# Interface substitutions in a nanobody against L-rhamnose mutarotase

The target was L-rhamnose mutarotase from *Leifsonia poae*: MLLPMSADAQTRRVAFQLRVKPDRLDEYLDRHTAVWPEFLAEMEAAGVRNYSIFSRGDGVLFGYYECDDPAASQAQLTATDVDARWQAEMEEFFDRSQAGVEGFTDLVEVFNLDAQLSRARAEGFTG

The starting nanobody, numbered sequentially along its chain, was: EVQLQESGGGLVQAGGSLRLSCAASGSLFSDNMAGWYRQAPGKQREVVAVIFGTGDTYYVDSVKGRFTISRDNAKNTVYLQMNSLKPEDTAVYYCNVQLPLLAGLKEWGKGTLVTVSS

Predicted starting complex, target first:
């Protein structure tokens, strides 16, 4: 008898918007061209996959990543020394004069091709 | 500047309960990930609980079933309900708000001391 796949193995897709100070955008982008290998390894160890950050060019950015449990991945990373060092270097790029994290918004997924294809094929679509 | 203020700490006997609060100005917690962390003397700061803007939660194994993180968006406040406290829960408790992963921004409170006596 085949065991069913655990719900805990289901990939979660996370997208978010953020805003950095527009006059610091070029430096922020530059810092992301060669992120510290130690931090890359900790993100991988925390289960983070397919993490990209996209710039709109005016200080607004969009992030996307995948993992099994976003809260657990973030909690694991927050406990590391390399995350603390990275946070200290990134602090200056954000406007913190009011609600702290101005311009940040979690985004709601409205479409995923693979998910819809998988459902359609399970229901009999053959293309 | 955004400021996070913890309250509710204190001295409590083992088996007791405390409720920690973390208040911020504005709408800080309604769309951001928030968390509680603790640091015992001579140890590194460790995660206790995290709540996402979506309401998803995470707990370190040592507090599962005893601690509950929650958020009241109308009061812009995050809570940690701590039940069945043990001496090993003694620590300074910090709240934070943070952006996901590589984005890098975190805001920390100043901490509130919890002491659990035998």

All structures and binding effects described here were computed rather than measured.

## The CDR3 loop

The first variant, D31T/L101K/G104S, was predicted to weaken binding. In the parent, the best design at that stage, binder Leu101 lay among target Val48, Tyr51, Tyr65 and Leu77. A charged lysine probably suited these largely nonpolar surroundings poorly, but the variant could not be placed reliably on the target, and the substitutions could not be judged separately.

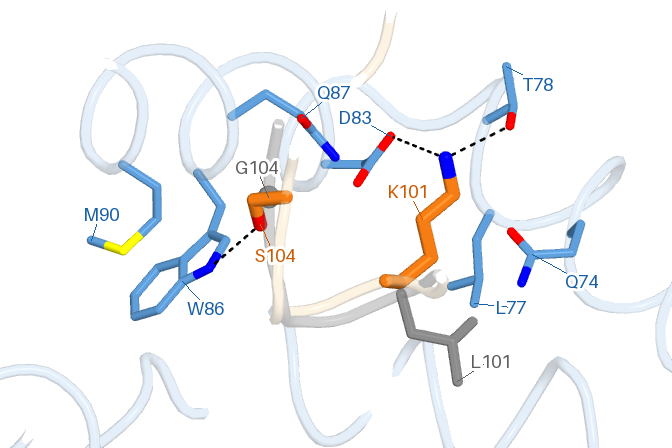
L101K and G104S are shown near target Gln74, Leu77 and Gln87, with old side chains in gray, new ones in orange and target residues in blue. Here and below, any dashes link polar atoms that lie close in one sampled model; the discussion ignores those that don't recur across predictions.

P100K/L102D/A103M was predicted to weaken binding greatly. Binder Pro100 had rested against target Phe16 and Phe104, while binder Leu102 filled a pocket formed by target His32, Val35, Phe39, Met43, Tyr51, Ile53 and Trp86. No dependable complex emerged, plausibly because both hydrophobic sites now had to bury a charge.

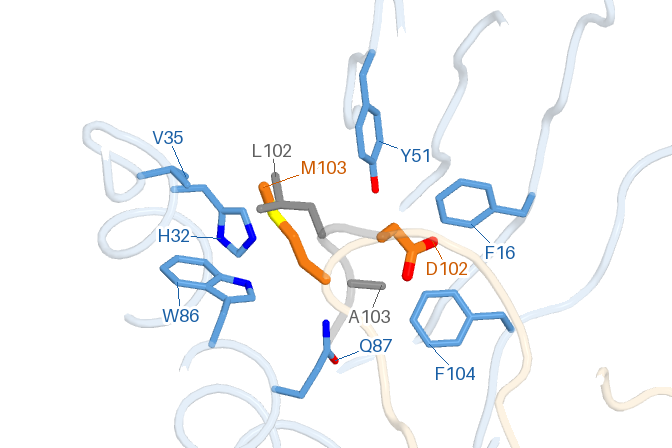
L102D and A103M are shown with target His32, Val35, Tyr51 and Trp86.

For S27L/Y58K/P100R, the prediction was also much weaker binding. The variant replaced binder Tyr58, which had covered target Ala71, Ala72 and Ala75, and again put a charge in place of binder Pro100. Either loss of nonpolar contact could have mattered, although the new binding geometry was uncertain.

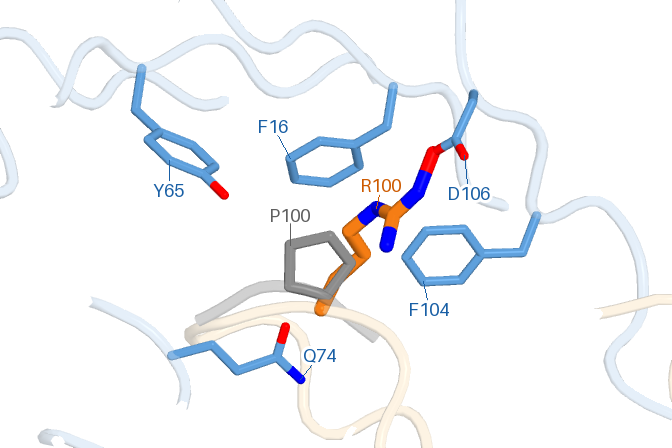
P100R is shown with target Phe16, Tyr65 and Phe104.

## CDR2 and CDR1

F52M alone was predicted to strengthen binding greatly, and this variant became the parent. Binder Met52 kept the phenylalanine's contacts with target Pro70 and Ala71 and also reached target Gln74, which binder Gln98 released. A backbone hydrogen bond appeared between binder Gly104 and target Glu91. The flexible methionine may have fitted the helix surface better than a rigid ring.

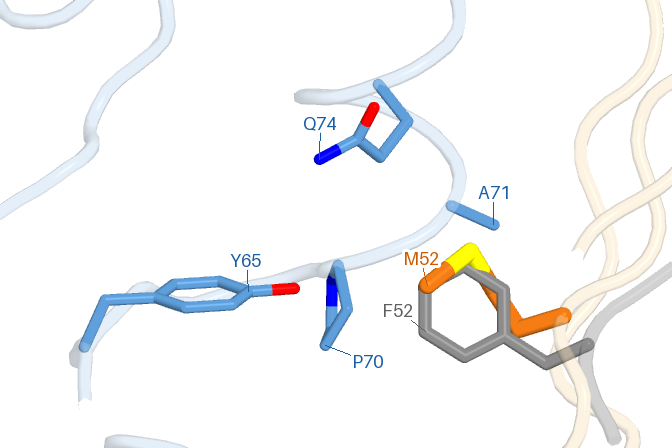
F52M is shown with target Pro70, Ala71 and Gln74.

D31S/N32F was predicted to strengthen binding further and was carried forward. Binder Asp31 had only grazed target Phe104 and Asp106, whereas the serine lay against that phenylalanine and hydrogen-bonded to its backbone. Binder Phe32 made no persistent contact. Removing an acid near target Asp106 may have helped, but neither substitution was tested alone.

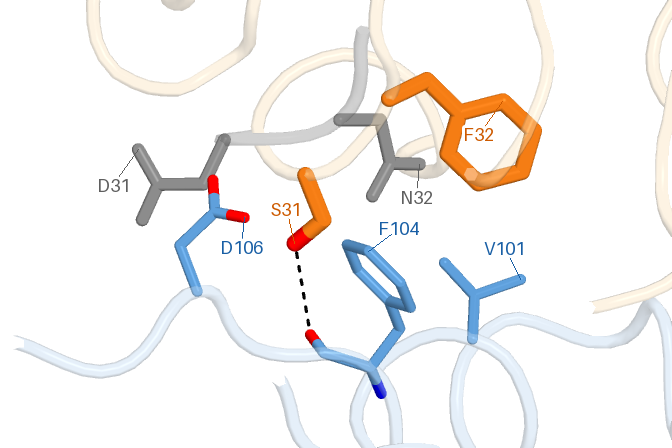
D31S and N32F are shown with target Val101, Phe104 and Asp106.

## The pocket and its rim

M33S/T54E/L105F left predicted binding essentially unchanged. Binder Phe105 retained the leucine's contacts with target Phe94 and Arg96, reached target Phe104 and made a backbone hydrogen bond to target Gln87. Binder Ser33, however, largely gave up the methionine's contact with target Gln74, so gains and losses may have cancelled.

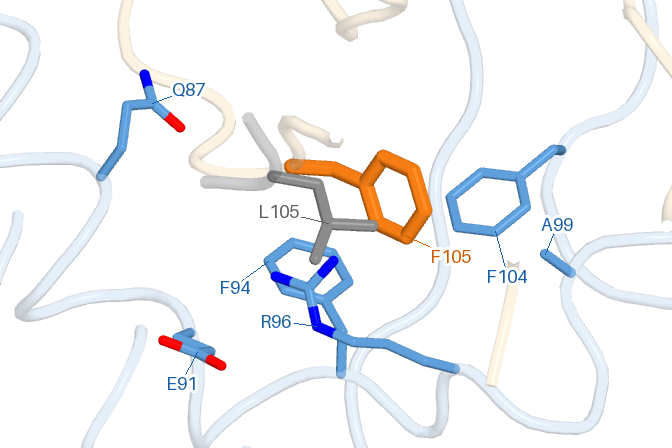
L105F is shown with target Gln87, Phe94, Arg96 and Phe104.

S31V/A103W/G104F was predicted to weaken binding sharply. Binder Val31 lost the serine's hydrogen bond, and binder Pro100 parted from target Phe16. Although the new phenylalanine touched target Phe94, two large rings in place of small residues may have displaced the loop.

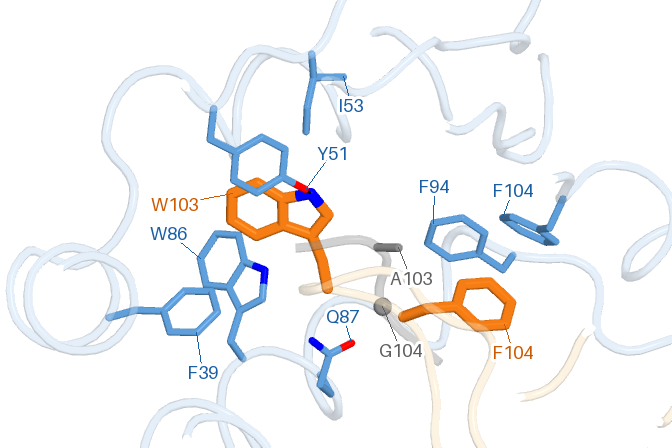
A103W and G104F are shown with target Trp86, Gln87 and Phe94.

No appreciable change in binding was predicted for L99G/L101I/L105Y. Binder Ile101 stayed in its hydrophobic site, exchanging target Val48 for Met43 and Leu77. Binder Gly99 gave up the leucine's contact with target Phe104, which binder Tyr105 now touched, perhaps in compensation.

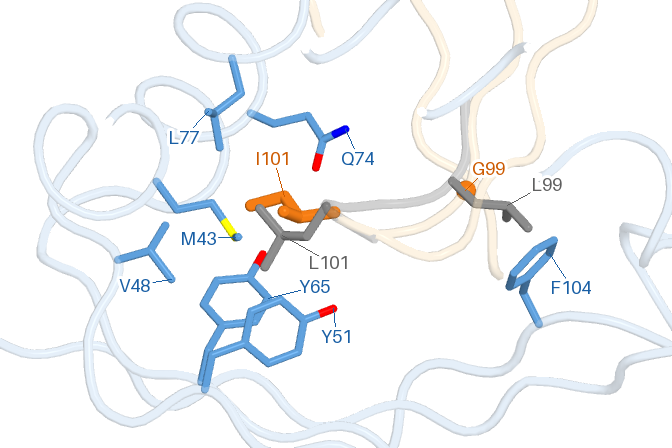
L101I and L99G are shown with target Met43, Tyr51, Leu77 and Phe104.

G53N/P100A/E107D was predicted to weaken binding. Binder Asn53 gained a hydrogen bond to target Asp106, and binder Asp107 preserved the salt bridge to target Arg96. However, binder Ala100 no longer reached target Phe104, and binder Leu102 lost its backbone hydrogen bonds to target Tyr51 and Trp86. The proline may have shaped the loop as well as supplying contact.

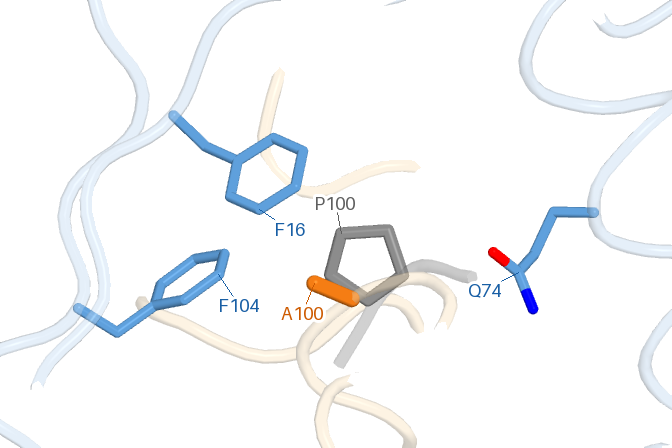
P100A is shown with target Phe16, Gln74 and Phe104.

With A103S, predicted binding stayed about the same. Like the alanine, binder Ser103 only brushed target Leu18, Tyr28 and their neighbours, suggesting that a small hydroxyl group fitted but added little.

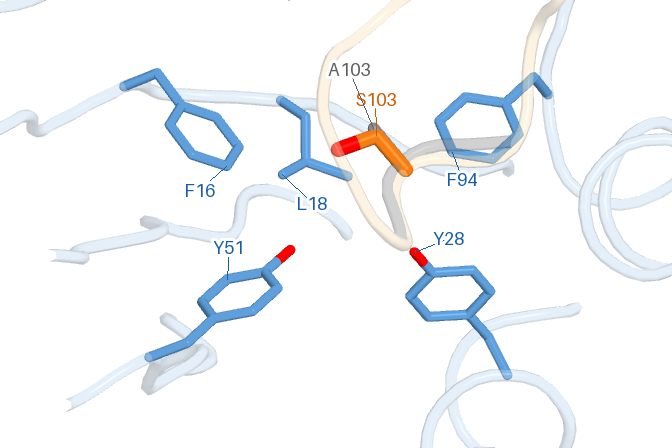
A103S is shown with target Leu18, Tyr28 and Phe94.

Weaker binding was predicted for T54E/L102K. Binder Lys102 hydrogen-bonded to target His32 but lost the leucine's contacts with target Val35 and Ile53, while binder Glu54 brought a like charge close to target Asp106. Both charge burial and repulsion were plausible costs.

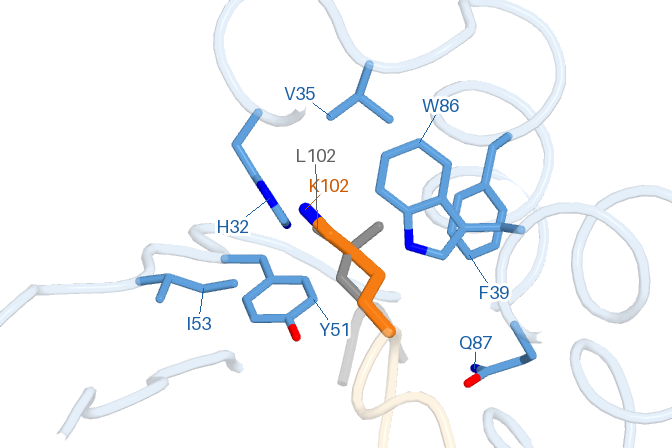
L102K is shown with target His32, Val35, Ile53 and Trp86.

F32W/E107V had little effect on predicted binding. Binder Trp32 touched target Val101 and Phe104 and hydrogen-bonded to the valine's backbone, whereas binder Val107 forfeited the salt bridge to target Arg96. The changes may have offset each other, or both may have been minor.

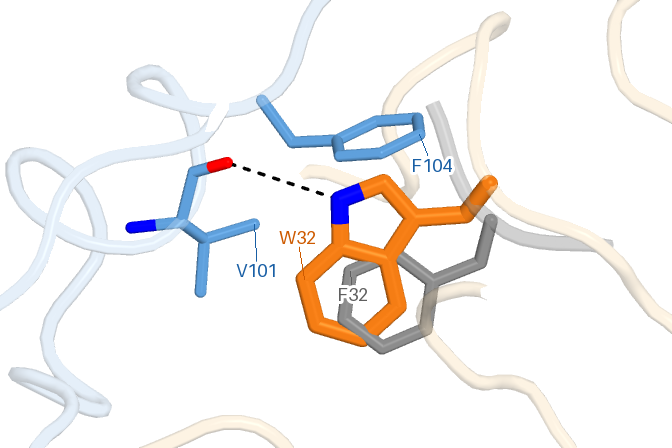
F32W is shown with target Val101 and Phe104.

The single substitution G104I was predicted to weaken binding. Binder Ile104 gained contacts with target Glu91 and Phe94, and its backbone hydrogen bond moved from target Gln87 to Arg96. Meanwhile, binder Leu102 lost contact with target His32 and Val35 and its hydrogen bond to target Tyr28. Added bulk at the rim appeared to unseat the leucine from part of its pocket.

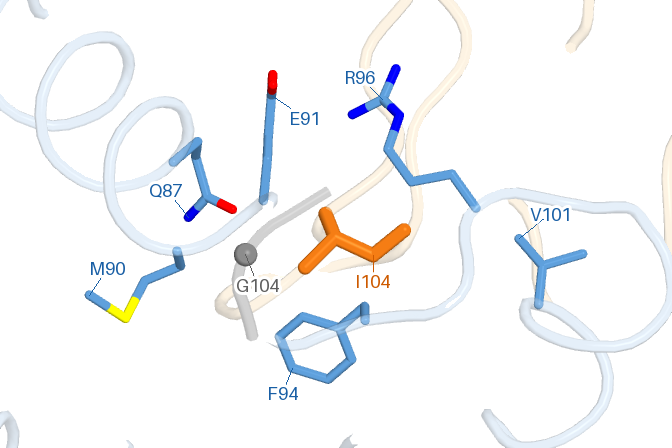
G104I is shown with target Gln87, Glu91, Phe94 and Arg96.

L99G/L105Y was predicted to bind about as well as the parent. Binder Gly99 barely reached target Phe104, while binder Tyr105 traded target Phe94 for Val101 and added a backbone hydrogen bond to target Gln87. The contacts seemed to be redistributed without net benefit.

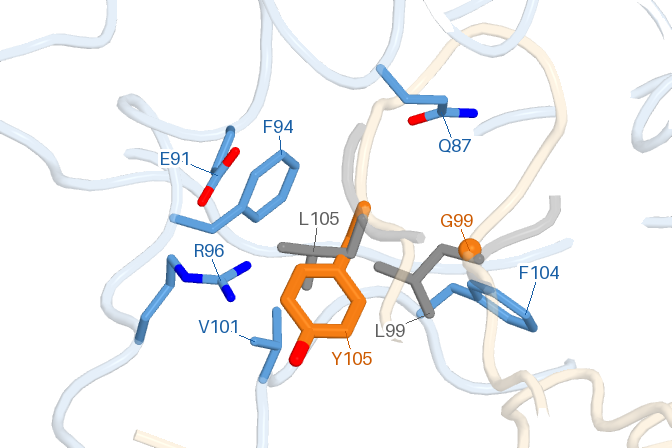
L105Y and L99G are shown with target Gln87, Arg96, Val101 and Phe104.

L101M likewise made no clear difference to predicted binding. Binder Met101 kept target Tyr51 and Tyr65, lost Val48 and reached Met43, Gln74 and Leu77. This site apparently accepted nonpolar side chains of different shapes.

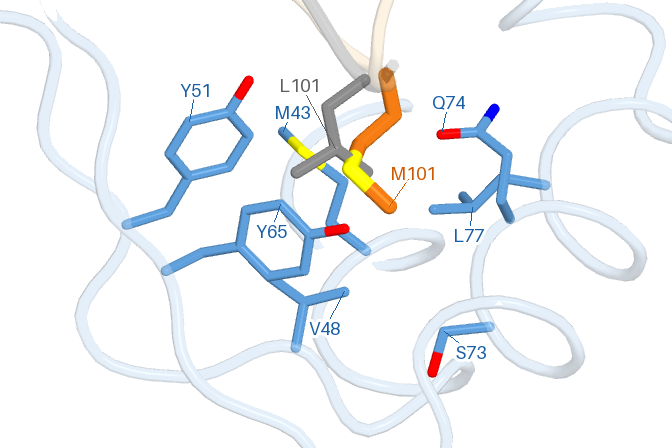
L101M is shown with target Met43, Tyr51, Tyr65 and Leu77.

L99M/G104Q was predicted to weaken binding. Binder Met99 added contact with target Phe94, and binder Gln104 met target Met90. Yet backbone hydrogen bonds from binder Leu101 to target Gln87 and from binder Leu102 to target Trp86 disappeared, again suggesting that replacing the glycine disturbed the loop.

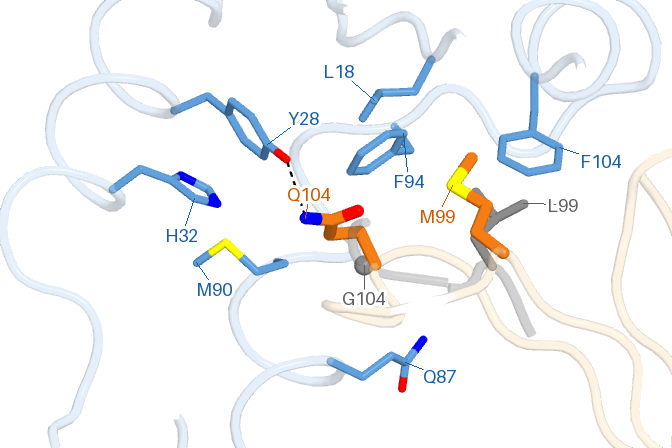
G104Q and L99M are shown with target Gln87, Met90, Phe94 and Phe104.

T54S/L101I/L105Y was predicted to strengthen binding and became the parent. Binder Ile101 nestled against target Met43, Tyr51 and Leu77, with a backbone hydrogen bond to that tyrosine. Binder Tyr105 spanned target Glu91, Phe94 and Arg96, and its backbone bonded to target Gln87. Binder Ser54, like the threonine, only grazed target Asp106. The same CDR3 pair had been neutral alongside L99G, so retaining binder Leu99 may have mattered, although a contribution from T54S could not be excluded.

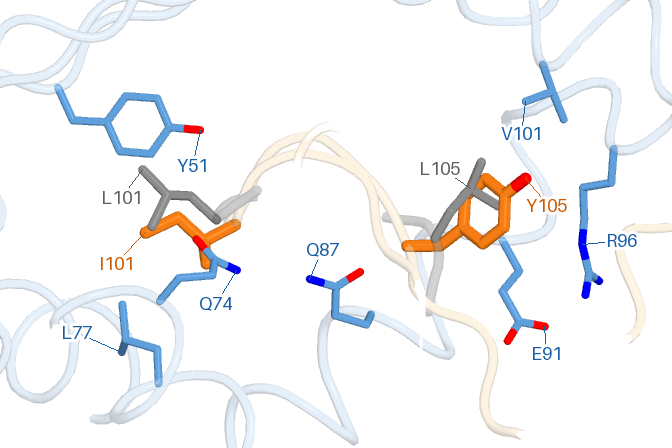
L101I and L105Y are shown with target Tyr51, Leu77, Glu91 and Arg96.

S30Y/G104Y was predicted to weaken binding greatly. Binder Tyr30 found no lasting partner, while binder Tyr104 lay against target Gln87, Met90 and Glu91. Binder Leu102 lost its hold on target His32, and binder Leu99 left target Phe94. As with G104I, new rim contacts appeared to come at the pocket's expense.

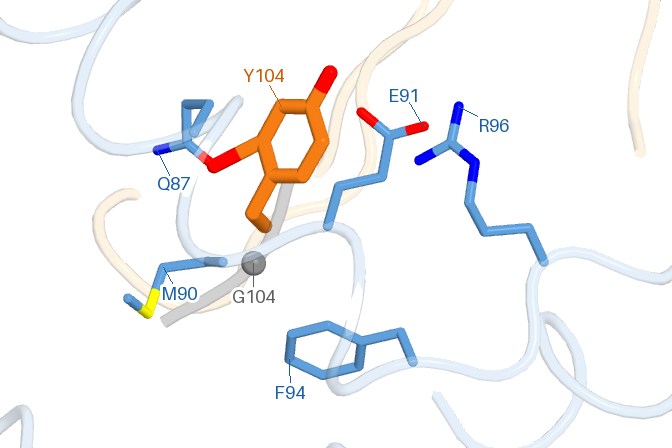
G104Y is shown with target Gln87, Met90 and Glu91.

## The interface as a whole

The best design carried D31S/N32F/F52M/T54S/L101I/L105Y, had a confidently modelled interface and was predicted to bind much more strongly than the starting nanobody.

Its sequence was: EVQLQESGGGLVQAGGSLRLSCAASGSLFSSFMAGWYRQAPGKQREVVAVIMGSGDTYYVDSVKGRFTISRDNAKNTVYLQMNSLKPEDTAVYYCNVQLPILAGYKEWGKGTLVTVSS

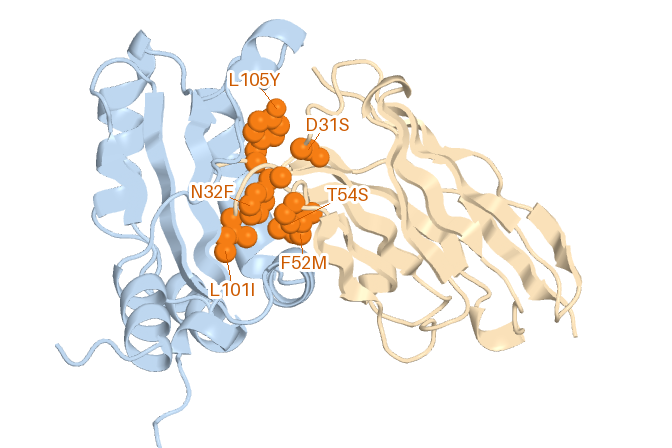
The final complex is shown with the target in pale blue, the binder in pale orange and side chains that differ from the start as orange spheres.

The predictions favored a hydrophobic CDR3 tip, with binder Leu102 in the pocket around target Phe39, Tyr51 and Trp86, and binder Pro100 against target Phe16 and Phe104. Binder position 101 accepted leucine, isoleucine or methionine, position 103 suited alanine or serine, and position 104 favored glycine. Binder Leu99 and Tyr105 covered the rim around target Phe94 in the best combination.

Outside CDR3, the clearest preference was for binder Met52 beside target Pro70 and Ala71, with binder Tyr58 retained along the same helix. Binder Ser31 and Phe32 were favored as a pair near target Phe104. Salt bridges from binder Asp56, Lys106 and Glu107 to target Arg12, Asp83 and Arg96, respectively, remained in the final model, although none was tested in isolation.

The predictions argued against charges at binder positions 100 to 102 and against replacing binder Pro100 or Gly104, though much of this evidence came from combined substitutions. Extra contact from a larger residue at binder position 104 did not make up for the interactions lost within the pocket.